# Editing a nanobody against an archaeal PIN domain protein

The surface this nanobody covers is mostly helical, with a few loop residues alongside. It belongs to a PIN domain-containing protein from Archaea, and it mixes hydrophobic side chains with small serines and a scattering of charges.

The target sequence: MIYADTDFFLALLKPNDWLKENAKKILQKYKGKITTSEVTFIELMLLAKRHNLDPIRLASSVMAICNIEDTKYLRAAFYIKEHNVNVFDAFHAANCNGKIISSDSVYDRLGIERINLRELEE

The starting nanobody (VHH): QVQLQESGGGLEQPGGSLRLSCATSGVNGRIILMGWYRQAPGKQRELVATFFRDWGSLYADFVEGRFTISRDNAKNTVYLQMNGLRPEDTAVYYCHAFILDDATGDFEDYWGQGTQVTVSS

Every structure and binding outcome here comes from computation, not measurement. Residues are numbered sequentially along each chain rather than by an antibody scheme. Each variant is made from the current lead, initially the starting nanobody, and an edit carries forward only if it produces a new lead.

1. F52W enlarges a CDR2 phenylalanine that rests against target S60, M63 and L74. The variant is predicted to bind more loosely than the current lead. Tryptophan keeps those partners, but binder W55 loses its contacts with target N67 and I68 and its hydrogen bond to E69. The bigger ring may displace its neighbor.

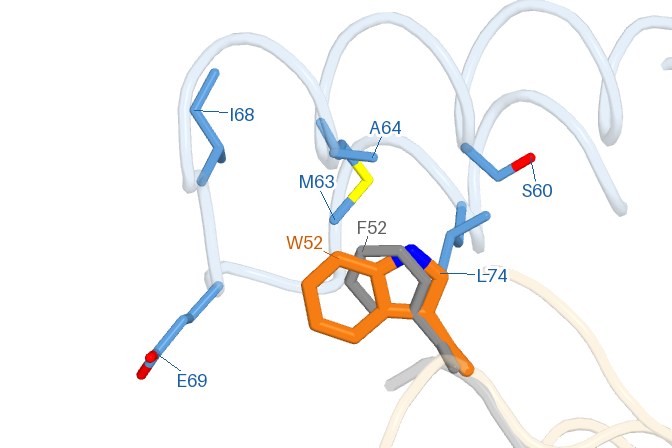
F52W near target S60, M63 and L74, with the old side chain gray, the new one orange and target residues blue. Throughout, dashed lines are the polar contacts of just the one model drawn; a bond that most other predictions lack is treated as absent in the text.

2. D106N neutralizes a CDR3 aspartate that forms a salt bridge with target K24. With this edit, the binder likely ranks alongside the current lead. Asparagine hydrogen-bonds to the same lysine, which may make up for the missing charge.

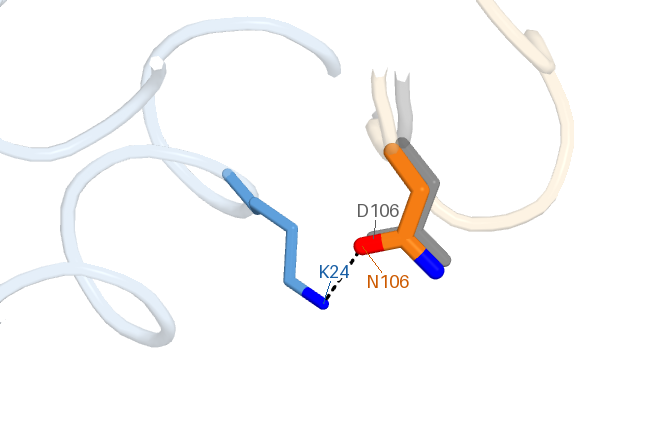
D106N beside target K24.

3. W55G removes a CDR2 tryptophan that lies along target N67, I68 and E69 and hydrogen-bonds to the last. Relative to the current lead, predicted binding deteriorates. Glycine makes no lasting contact, suggesting that the large ring supplies useful surface.

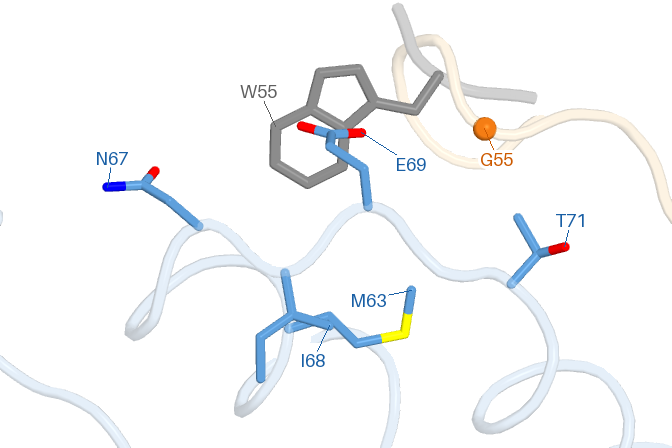
W55G near target N67, I68 and E69.

4. I32Q puts a polar amide in place of a CDR1 isoleucine nestled against target S60 and A64. The modelled binding is far looser. Glutamine keeps only the A64 contact, and binder W55 loses its hydrogen bond to target E69. These small target residues probably suit the compact, branched hydrocarbon of isoleucine.

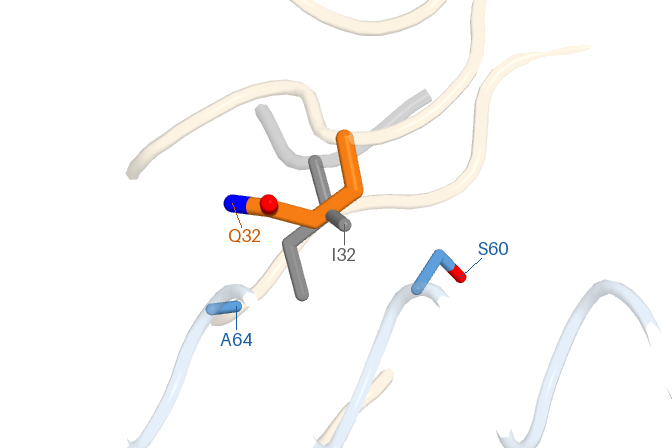
I32Q beside target S60 and A64.

5. G105R adds a long, positive side chain where a CDR3 glycine only grazes target K24, L27 and Q28. The variant is expected to rank below the current lead. Arginine touches K24 and hydrogen-bonds to Q28, but it sits near target K31, which loses its salt bridge with binder D102. Charge repulsion plausibly outweighs the added contact.

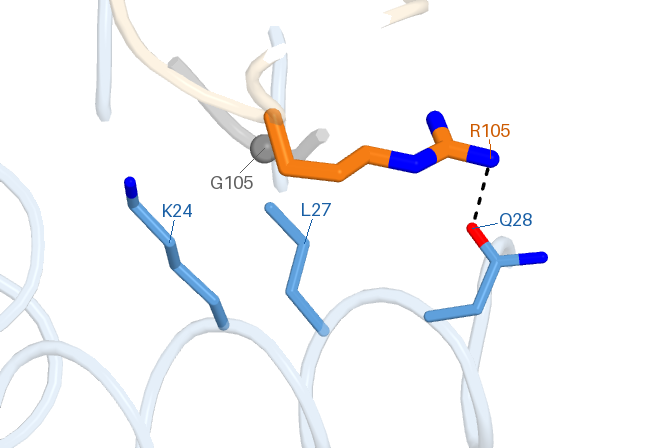
G105R among target K24, L27 and Q28.

6. D109Y swaps an aromatic ring for the CDR3 aspartate that pairs with target R57. Predicted binding deteriorates sharply. Tyrosine still leans on the arginine but cannot form the salt bridge, so the negative charge appears to be what matters.

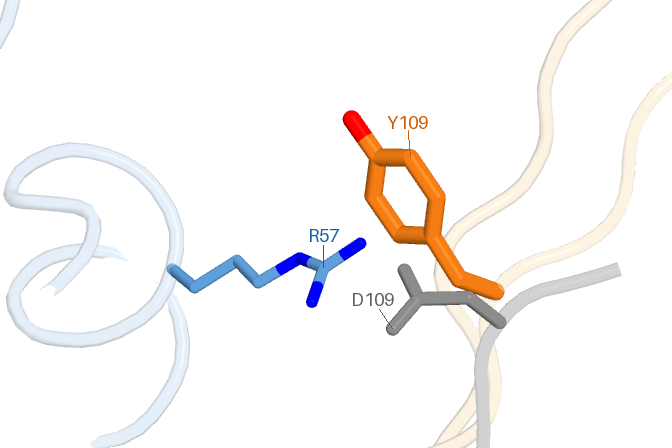
D109Y beside target R57.

7. R53P replaces a CDR2 arginine that just brushes target A64 and N67. The variant is predicted to bind more tightly and becomes the current lead. Proline has no stable target contact itself, but the interface shifts. Binder R30 meets target A64, binder F52 reaches target I56, and framework Y37 hydrogen-bonds to target K81. Meanwhile, binder L33, F52 and W55 let go of target S60, M63 and N67, respectively. Proline restricts the backbone and may favor a better-fitting loop shape.

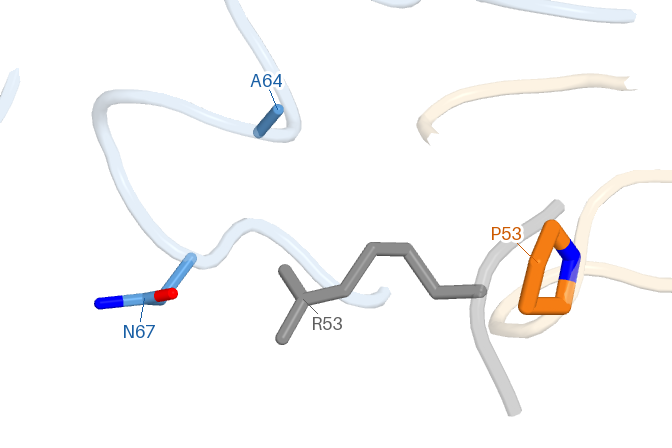
R53P near target A64 and N67.

8. G105M gives a flexible, uncharged side chain to the CDR3 glycine skimming target K24, L27 and Q28. The binder is expected to rank above the current lead, so G105M carries forward with R53P. Methionine settles against all those residues, although binder D102 loses a backbone hydrogen bond to target Q28. It probably suits the leucine and the hydrocarbon stem of the lysine, filling the space without arginine's repulsion.

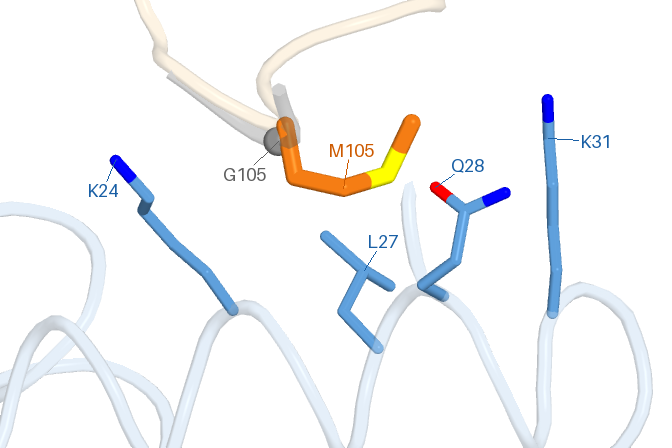
G105M among target K24, L27, Q28 and K31.

9. D54G removes a CDR2 aspartate that has no persistent contact with the target. Against the current lead, computed binding weakens. Glycine makes no lasting contact either, while binder W55 parts from target S60 and framework L47 from target K81. Direct contacts do not explain the result, though a floppier loop might.

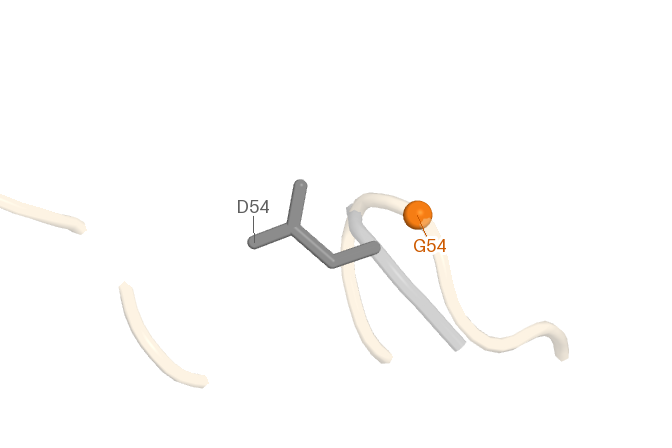
D54G, with no target residue close enough to draw.

10. G56F adds a ring at a CDR2 glycine that does not consistently touch the target. This variant likely ranks below the current lead. Phenylalanine reaches target T71 and L74, and some contacts form elsewhere, but binder F52, W55 and L47 lose target I56, S60 and K81, respectively. The ring may compete for space that W55 already uses.

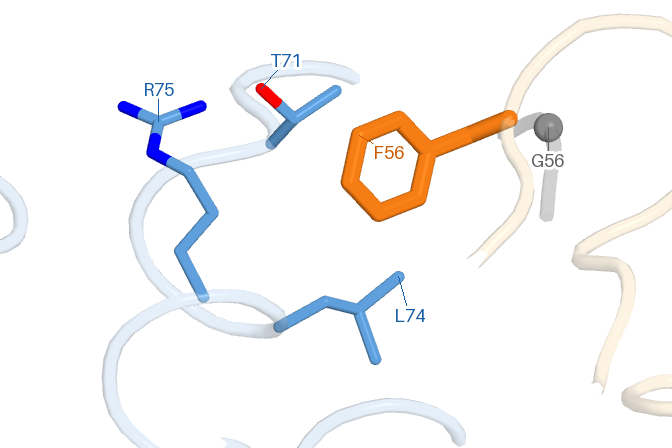
G56F near target T71, L74 and R75.

11. W55F shrinks the CDR2 tryptophan, which in the current lead covers target S60, M63, A64, T71 and L74 and hydrogen-bonds to the I68 backbone. Predicted binding declines. Phenylalanine touches target M63, E69, T71 and L74, giving up S60, A64 and the hydrogen bond. Both the breadth of tryptophan and its ring NH probably help.

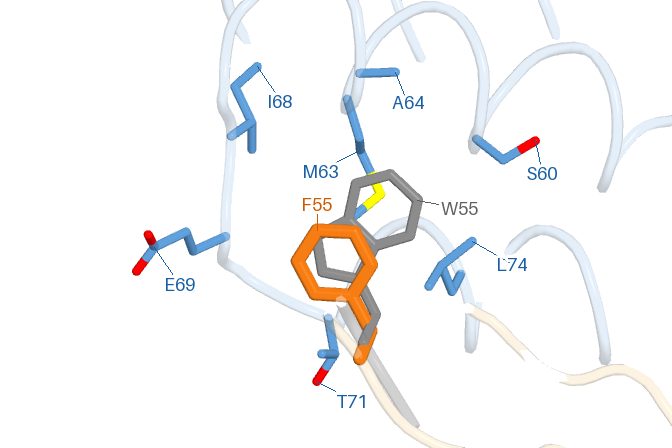
W55F among target S60, M63, A64, I68, T71 and L74.

12. I32P puts proline at the CDR1 position that sits against target S60 and A64. The variant is predicted to bind far more loosely. Proline keeps both partners, yet framework Y37 and L47 lose target K81, and binder F52 loses target S60. Being nonpolar is apparently not enough, and proline's shape or constrained backbone may change how the nanobody seats.

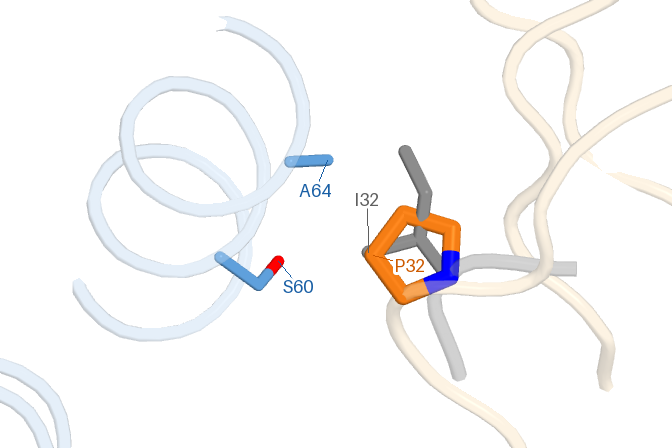
I32P beside target S60 and A64.

13. D102S replaces the CDR3 aspartate that forms a salt bridge with target K31. The binder is expected to rank level with the current lead. Serine loses the bridge and only grazes target Q28, which suggests that this charge pair contributes little.

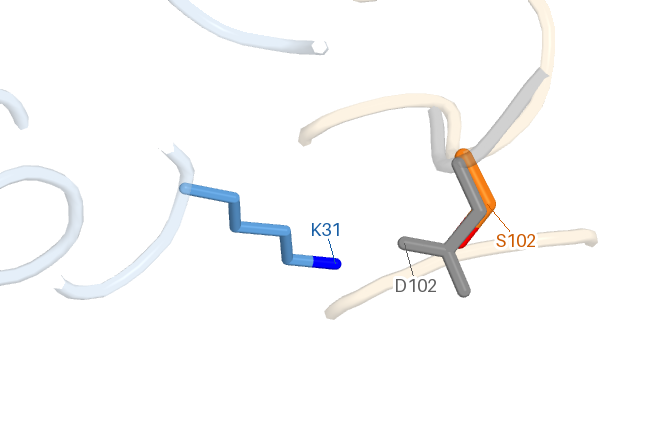
D102S near target K31.

14. F107L trims a CDR3 phenylalanine lodged against target L12, L13, S61 and I65. Predicted binding stays about the same. Leucine retains L12 and L13, and binder D109 adds close contact with target R57. Hydrophobic contact with the target's leucines may be enough here.

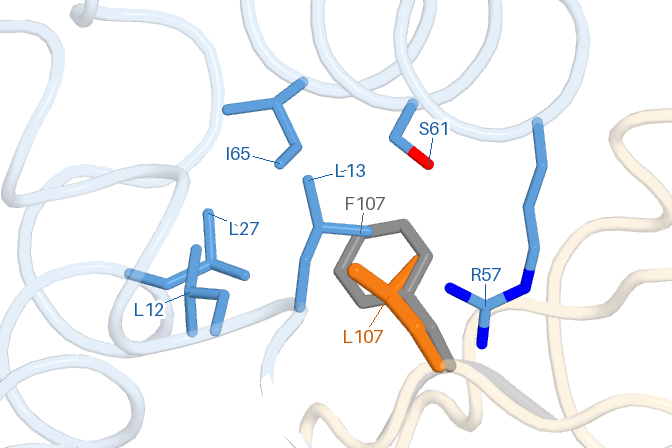
F107L among target L12, L13, S61 and I65.

15. D102V puts a branched, nonpolar residue in place of the aspartate paired with target K31. The variant is modelled to bind much like the current lead. Valine makes only glancing contact with target Q28, as serine does, so the salt bridge again looks dispensable.

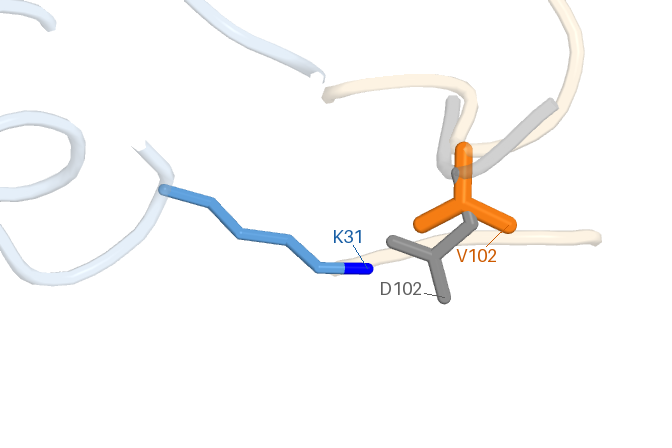
D102V near target K31.

16. L100Y enlarges a CDR3 leucine that scarcely reaches target L27. With this edit, the binder likely ranks alongside the current lead. Tyrosine rests on L27, and binder D106 gains a salt bridge with target K20. However, binder I32, F52 and F107 lose target A64, S60 and L12, respectively, so gains and losses may cancel.

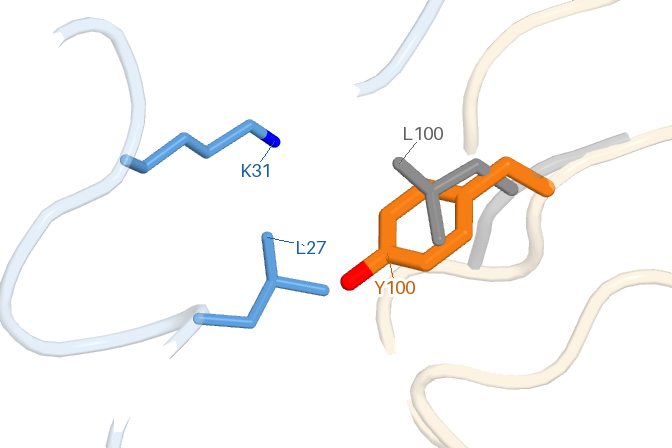
L100Y near target L27 and K31.

The best design overall carries R53P and G105M. It is predicted to bind far better than the starting nanobody, and its interface is modelled with confidence.

The final sequence: QVQLQESGGGLEQPGGSLRLSCATSGVNGRIILMGWYRQAPGKQRELVATFFPDWGSLYADFVEGRFTISRDNAKNTVYLQMNGLRPEDTAVYYCHAFILDDATMDFEDYWGQGTQVTVSS

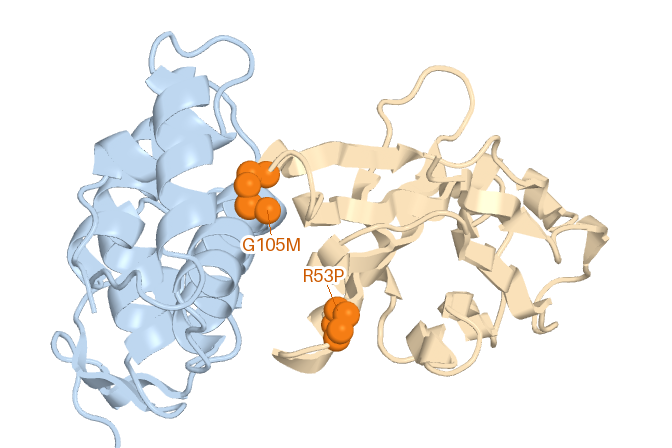
The final complex, with the target pale blue, the binder pale orange and the side chains from R53P and G105M as orange spheres.

So what does this target want? Around target S60 and A64, the predictions favor a close fit from isoleucine at binder position 32, phenylalanine at 52 and tryptophan at 55, which also hydrogen-bonds to the target's I68 backbone. They favor a negative charge at binder 109 facing target R57, proline at binder 53, and uncharged methionine at binder 105 against target K24, L27 and Q28. Framework Y37, L47, L58 and D61 cover target F78, K81 and H83, though no variant tests them.

The predictions leave more freedom elsewhere in CDR3, accepting tyrosine at 100, serine or valine at 102, asparagine at 106 and leucine at 107. They argue most strongly against glutamine or proline at binder 32 and against trading the charge at 109 for a ring. They also disfavor extra bulk at binder 52 or 56, a smaller residue at 55, glycine at 54, and a positive charge at 105 beside the target's lysines.